Researcher: How does an antibody grip a site where a loop presents proline and tyrosine rings, with acidic and basic side chains nearby? The target is a PilZ domain-containing protein from Sphingomonas.

Target: MSVQPIDAHEQRANLRLTLHAEGRLSEPYAGQHGIELLDISSTGARISTYRRFHTGQTLYLTVDQLRSIKCEVRWSRPGEVGVAFERPLHVAILEHLAAAHRT

Starting Fv: VH: EVQLVQSGAEVKKPGSSVKVSCKASGYTSNNYSISWVRQAPGQGLEWMGVIAIIYDETNYAQKFQGRVTITADESTSTAYMELSSLRSEDTAVYYCARQDGDGYGVFDYWGQGTLVTVSS VL: NFMLTQPHSVSESPGKTVTISCTRSSGSIDDDPVQWYQQRPGSAPTTVIYENNKRASGVPDRFSGSIDSSSNSASLTISGLKTEDEADYYCQSYDSKTDRFVFGGGTKLTVL

Modeller: Every structure and outcome here comes from a computational prediction of the interface, with nothing measured. H: and L: mark the binder's heavy and light chains, each numbered sequentially; target residues have no prefix. Each variant is built on, and compared with, the best design so far, called the reference.

Researcher: H:Tyr55 in CDR-H2 rests against Pro28 and Tyr60. What does H:tyrosine 55 to phenylalanine do?

Modeller: It ranks lower. No reliable pose emerges, so contacts cannot explain the cost of removing the hydroxyl.

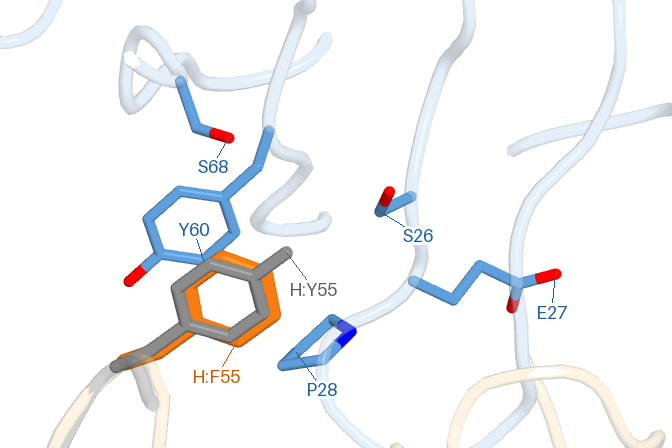
H:tyrosine 55 to phenylalanine, overlaid on the reference pose near Pro28 and Tyr60, with the old side chain gray, the new orange and the target blue. The close-ups each come from a single predicted structure, whose polar contacts are dashed; a bond that most other predictions lack is treated as absent in the text.

Researcher: Suppose that edit joins H:glutamine 99 to isoleucine, L:lysine 97 to arginine and L:aspartate 99 to glutamate. H:Gln99 grazes Tyr29, L:Lys97 contacts His54, and L:Asp99 contacts Tyr29.

Modeller: This variant ranks higher and becomes the reference. H:Phe55 adds Ser26 to its partners, H:Ile99 meets Ala30, and both light-chain positions keep their contacts. Better nonpolar packing may help, but no single edit can take the credit.

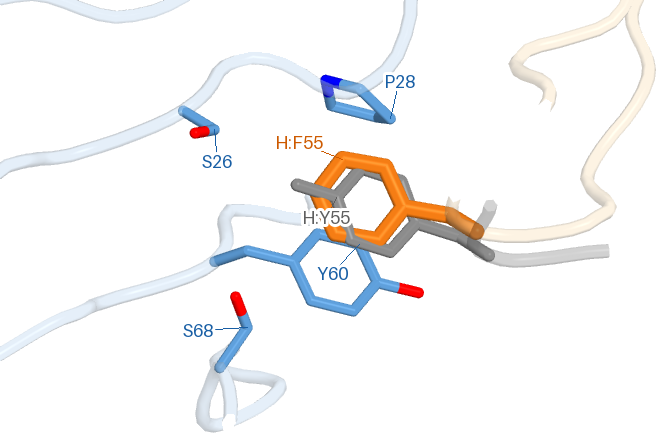
H:tyrosine 55 to phenylalanine beside Ser26, Pro28 and Tyr60.

Researcher: H:Asn59 lies against Tyr29. What about H:asparagine 59 to tryptophan?

Modeller: Predicted binding is far weaker, with no dependable pose. The large indole probably lacks room beside Tyr29.

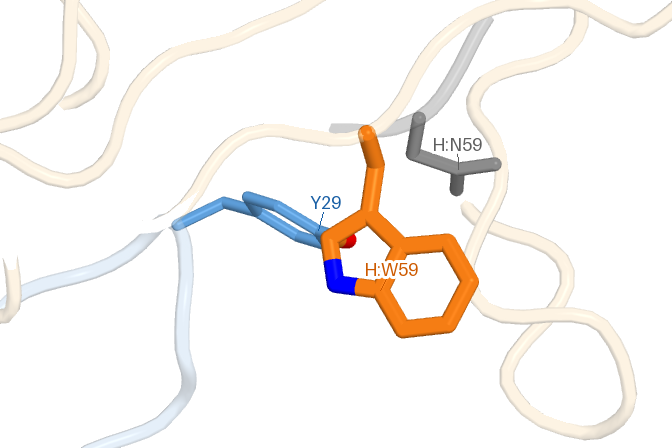
H:asparagine 59 to tryptophan beside Tyr29.

Researcher: Take H:serine 33 to aspartate, H:threonine 58 to glutamate, L:aspartate 32 to glutamate and L:serine 96 to arginine. Both heavy-chain residues hydrogen-bond with Tyr29, L:Asp32 pairs with Arg51, and L:Ser96 skims Glu27, Arg51 and Gln57.

Modeller: Together they rank worse. H:Asp33 loses the bond to Tyr29's backbone, while H:Glu58 keeps its main-chain bond. L:Glu32 pairs with Arg51 but nears Glu27, and L:Arg96 does the reverse. The lost bond or the like charges could be responsible.

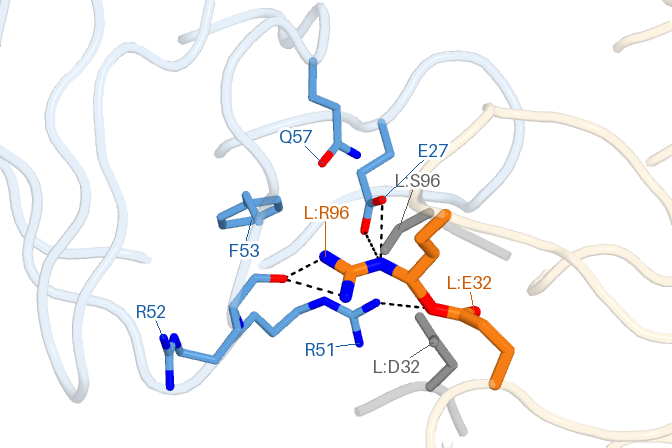
L:serine 96 to arginine and L:aspartate 32 to glutamate near Glu27 and Arg51.

Researcher: H:Glu57 touches Tyr29, hydrogen-bonds to Tyr60 and forms a salt bridge with Lys70. How does H:glutamate 57 to lysine fare?

Modeller: It is predicted to be neutral, so the reference stays. Lysine gives up both polar links and lies along Pro28 and Tyr29, where its carbon chain may compensate.

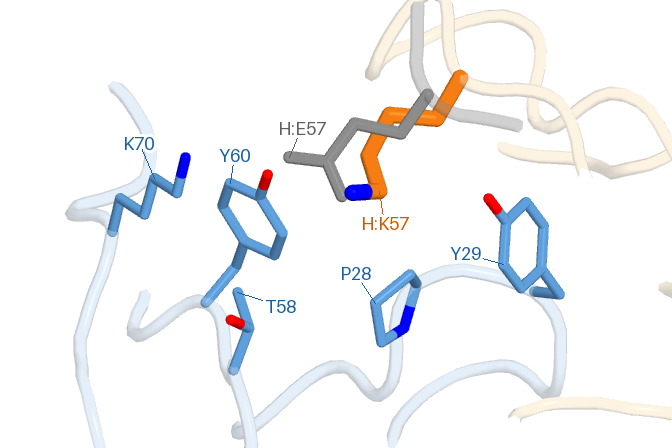
H:glutamate 57 to lysine among Pro28, Tyr29, Tyr60 and Lys70.

Researcher: Consider H:phenylalanine 55 to asparagine, H:aspartate 100 to alanine, H:tyrosine 104 to glutamate and L:serine 96 to lysine. H:Phe55 covers Ser26, Pro28 and Tyr60, H:Tyr104 covers Glu27, Ala30 and Arg51, and the other two only brush the target.

Modeller: The set ranks about level and is not kept. H:Asn55 scarcely reaches Tyr60, and L:Asp32 loses its salt bridge. New bridges, H:Glu104 to Arg51 and L:Lys96 to Glu27, may offset those losses.

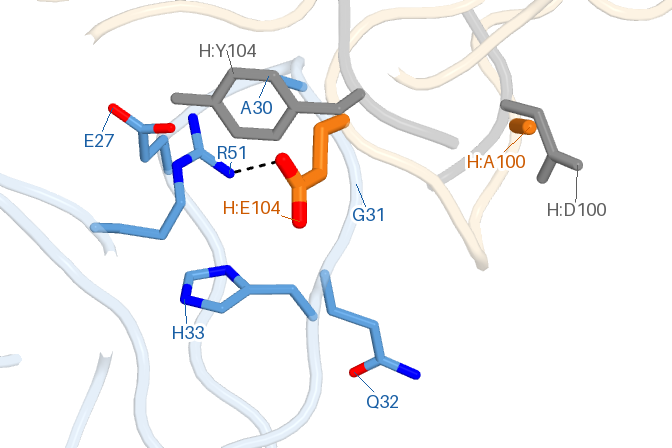
H:tyrosine 104 to glutamate and H:aspartate 100 to alanine near Glu27, Ala30 and Arg51.

Researcher: In CDR-L3, L:Tyr94 sits against Ala30. And L:tyrosine 94 to lysine?

Modeller: That ranks far lower, and its placement is uncertain. A flexible, charged chain is probably a poor substitute for a ring against alanine's methyl group.

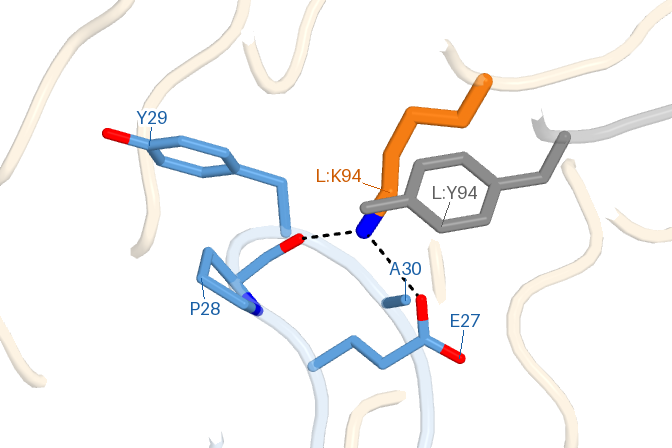
L:tyrosine 94 to lysine near Tyr29 and Ala30.

Researcher: What of L:aspartate 32 to glutamate alone, at CDR-L1's salt bridge with Arg51?

Modeller: Predicted binding is stronger, and the edit is carried forward. The bridge persists despite Glu27 nearby, while H:Ala52 and H:Glu57 gain contact with Pro28. The extra methylene may let the Fv settle differently, although some other contacts go.

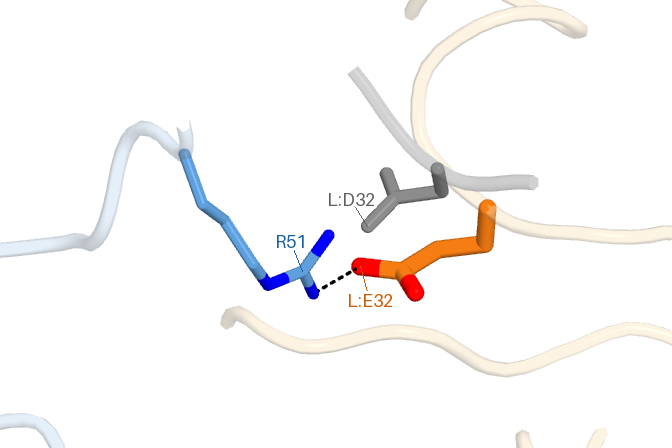
L:aspartate 32 to glutamate beside Arg51.

Researcher: H:Gly103 in CDR-H3 bonds to Gly31, backbone to backbone. What follows from H:glycine 103 to isoleucine?

Modeller: It ranks better, giving a new reference. Isoleucine loses that bond and only grazes Ala30, but H:Ser33 regains its bond to Tyr29's backbone and H:Ile99 returns to Ala30. The benefit looks indirect, perhaps through loop shape.

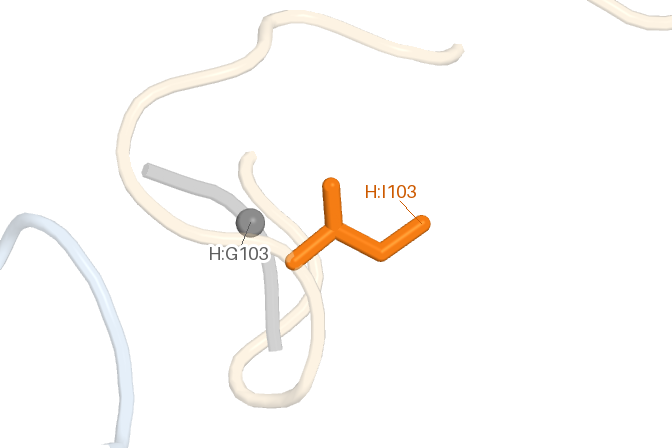
H:glycine 103 to isoleucine, with no target residue close enough to draw.

Researcher: H:Ser33 in CDR-H1 now bonds to the backbones of Pro28 and Tyr29. How about H:serine 33 to asparagine?

Modeller: The ranking hardly moves, and serine stays. Asparagine makes the same bonds, suggesting that either small hydrogen-bond donor serves.

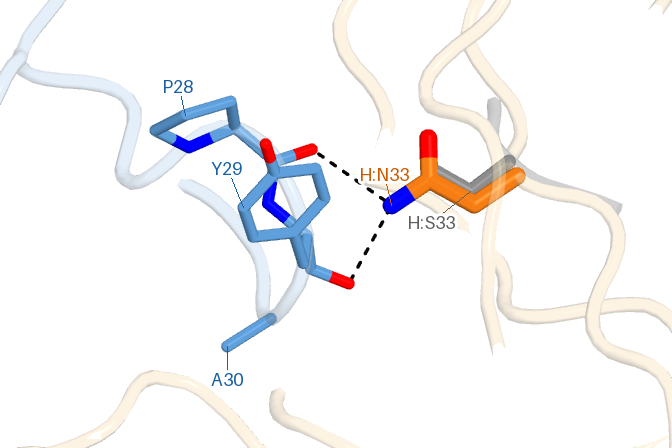
H:serine 33 to asparagine beside Pro28, Tyr29 and Ala30.

Researcher: Combine H:asparagine 31 to leucine, H:serine 33 to isoleucine, H:phenylalanine 55 to isoleucine and H:glycine 105 to tyrosine. H:Asn31 brushes Gln32, H:Ser33 and H:Phe55 both engage Pro28, and H:Gly105 bonds to Ala30's backbone.

Modeller: This ranks much worse, without a trustworthy pose. Losing a donor, losing a ring and crowding a glycine site are all plausible causes, which this variant cannot separate.

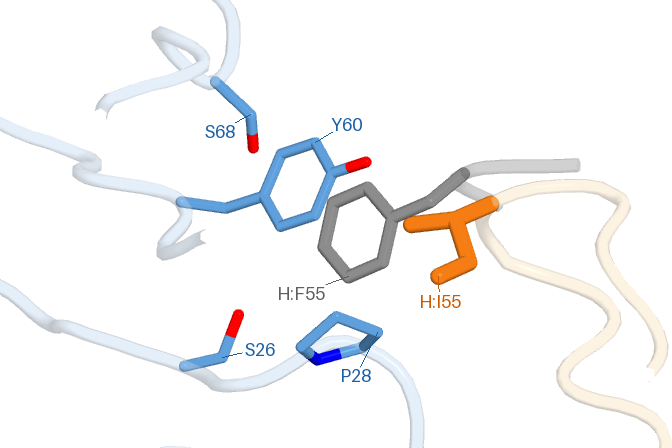
H:phenylalanine 55 to isoleucine near Ser26, Pro28 and Tyr60.

Researcher: And H:serine 33 to methionine with H:phenylalanine 55 to methionine, replacing the partner of Tyr29's backbone and the ring over Pro28 and Tyr60?

Modeller: The pair is predicted to be strongly deleterious. H:Met33 touches Tyr29 and Ala30 without hydrogen bonds, H:Met55 finds no lasting contact, and H:Glu57 loses Tyr60. Flexible hydrophobic chains apparently cannot reproduce the original fit.

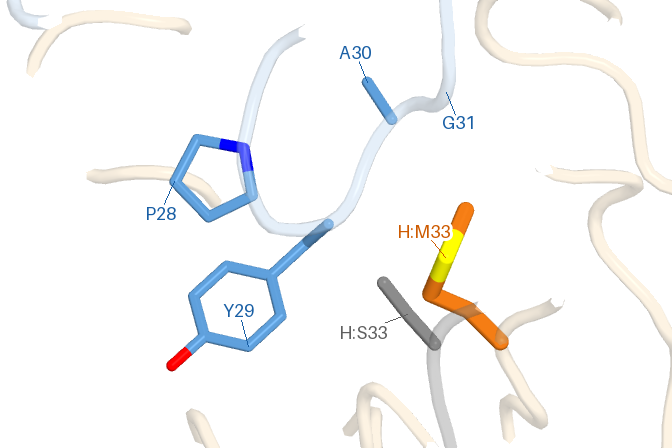
H:serine 33 to methionine near Pro28, Tyr29 and Ala30.

Researcher: H:Phe55 and H:Glu57 both contact Tyr60. What happens with H:phenylalanine 55 to isoleucine plus H:glutamate 57 to tyrosine?

Modeller: Predicted binding is much weaker, and the pose is unresolved. A branched chain and a relocated ring may fit poorly around Tyr60, though either edit could dominate.

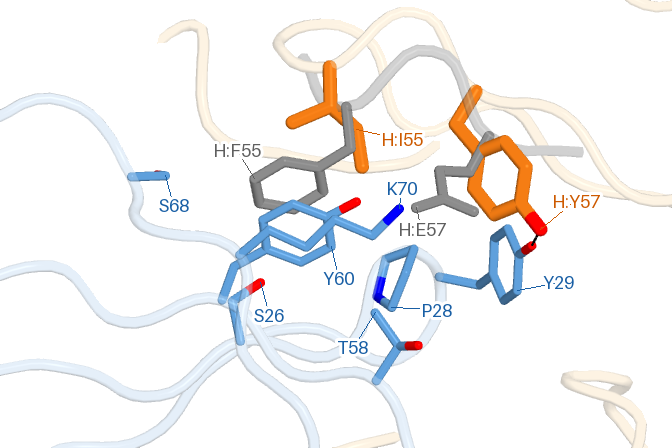
H:glutamate 57 to tyrosine and H:phenylalanine 55 to isoleucine near Pro28, Tyr60 and Lys70.

Researcher: Take H:asparagine 31 to histidine with H:tyrosine 104 to glutamate. H:Asn31 skims Gln32, while H:Tyr104 hydrogen-bonds to Glu27 and Arg51 and spreads over Ala30, Gly31 and His33.

Modeller: They rank far lower. H:His31 bonds to Gln32 and H:Glu104 pairs with Arg51, but the acid nears Glu27, and H:Ser33 loses Tyr29. Repulsion may contribute, yet H:Glu104 also appears in a neutral variant, so context seems to matter.

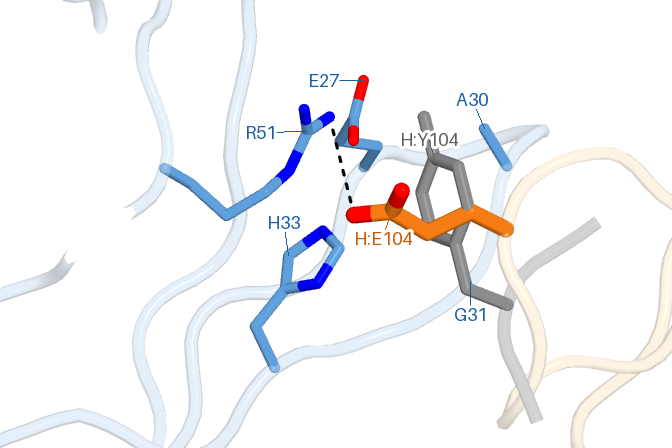
H:tyrosine 104 to glutamate among Glu27, His33 and Arg51.

Researcher: Neither H:Ile53 nor L:Arg100 touches the target consistently. What about H:isoleucine 53 to proline with L:arginine 100 to asparagine?

Modeller: The pair is predicted to be beneficial, and both enter the reference. Neither new residue makes a stable contact, so the contacts offer no explanation. An effect on loop conformation is possible.

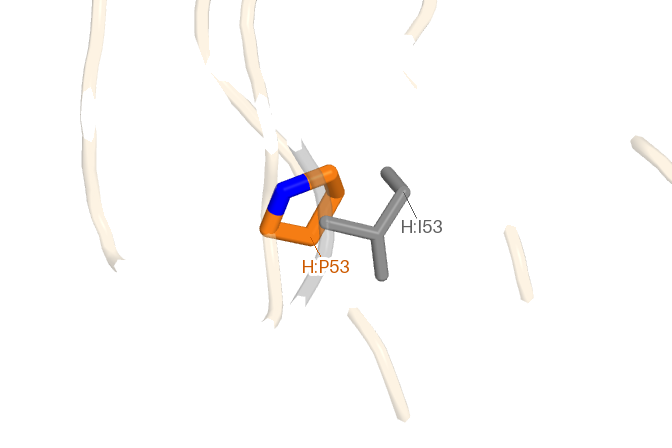
H:isoleucine 53 to proline, with no target residue near enough to show.

Researcher: L:Ser96 now hydrogen-bonds to His54. How does L:serine 96 to arginine do by itself?

Modeller: It ranks worse. Arginine gains a salt bridge with Glu27, a bond to Arg52's backbone and contact with Phe53, but loses the His54 bond and approaches Arg51. Those costs may outweigh the gains, although lysine also nears Arg51 in a neutral combination.

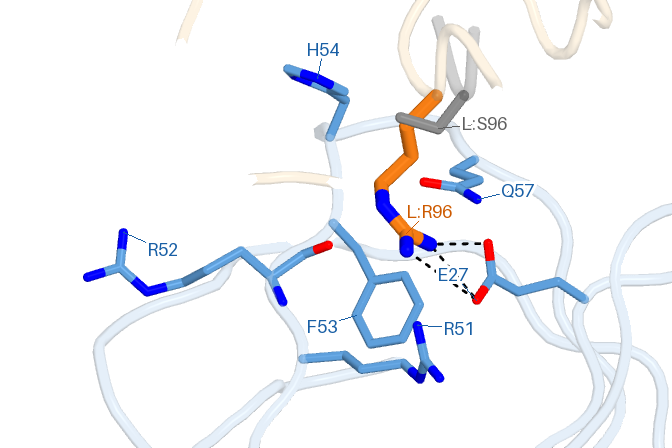
L:serine 96 to arginine among Glu27, Arg51, Phe53 and His54.

Researcher: H:Val50 touches Tyr29. What does H:valine 50 to tyrosine bring?

Modeller: Weaker predicted binding. The ring reaches Pro28 too, but H:Ala52 loses Pro28, H:Glu57 loses Tyr29, and H:Thr58 loses its bond to Tyr29. The added bulk probably displaces its neighbours.

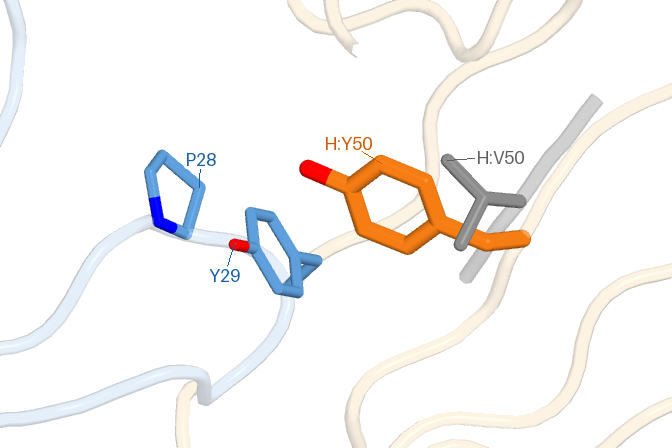
H:valine 50 to tyrosine beside Pro28 and Tyr29.

Researcher: And L:glutamate 32 to phenylalanine, where the acid pairs with Arg51?

Modeller: That variant ranks lower. The ring lies against Ala30 and Arg51, which apparently does not repay the lost salt bridge.

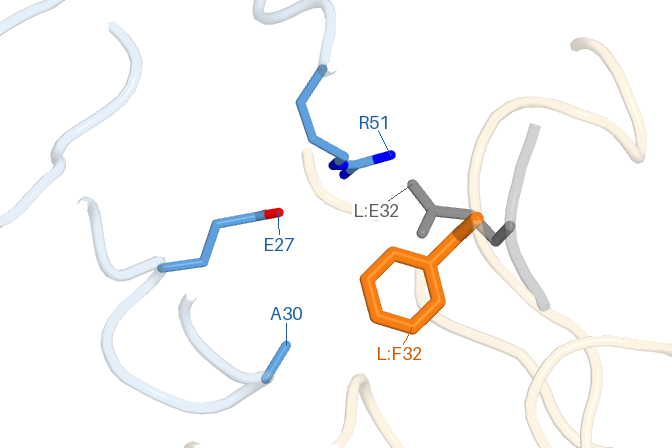
L:glutamate 32 to phenylalanine near Glu27, Ala30 and Arg51.

Researcher: Which design ranks highest overall?

Modeller: The reference carrying H:Pro53, H:Phe55, H:Ile99, H:Ile103, L:Glu32, L:Arg97, L:Glu99 and L:Asn100. It ranks far higher than the start, with a confidently predicted interface.

Its sequence: VH: EVQLVQSGAEVKKPGSSVKVSCKASGYTSNNYSISWVRQAPGQGLEWMGVIAPIFDETNYAQKFQGRVTITADESTSTAYMELSSLRSEDTAVYYCARIDGDIYGVFDYWGQGTLVTVSS VL: NFMLTQPHSVSESPGKTVTISCTRSSGSIDDEPVQWYQQRPGSAPTTVIYENNKRASGVPDRFSGSIDSSSNSASLTISGLKTEDEADYYCQSYDSRTENFVFGGGTKLTVL

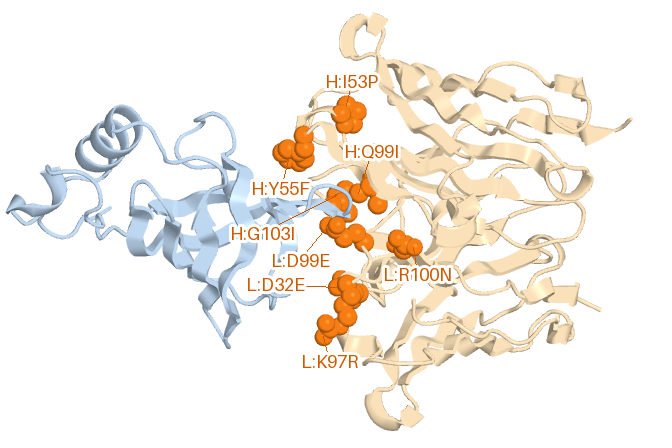
The whole final complex, target pale blue and binder pale orange, with side chains that differ from the start as orange spheres.

Researcher: So what does this target want from a binder?

Modeller: The predictions favor a close fit around Pro28, Tyr29 and Ala30: a small hydrogen-bond donor at H:33, compact side chains at H:50 and H:59, and a ring at L:94. The best design also has rings at H:55 and H:104 and isoleucine at H:99, though their support comes from combined edits, and H:Phe55 alone ranks below the starting tyrosine. Arg51 is best met by an acid at L:32, preferably glutamate, whereas H:57 tolerates either charge. Isoleucine is favored over glycine at H:103 despite little direct contact.

They disfavor bulky rings at H:50 and H:59, lysine at L:94, arginine at L:96, and replacing the H:33 donor and H:55 ring together. Extra contacts are a poor trade when they disturb the modelled hold on the Tyr29 loop.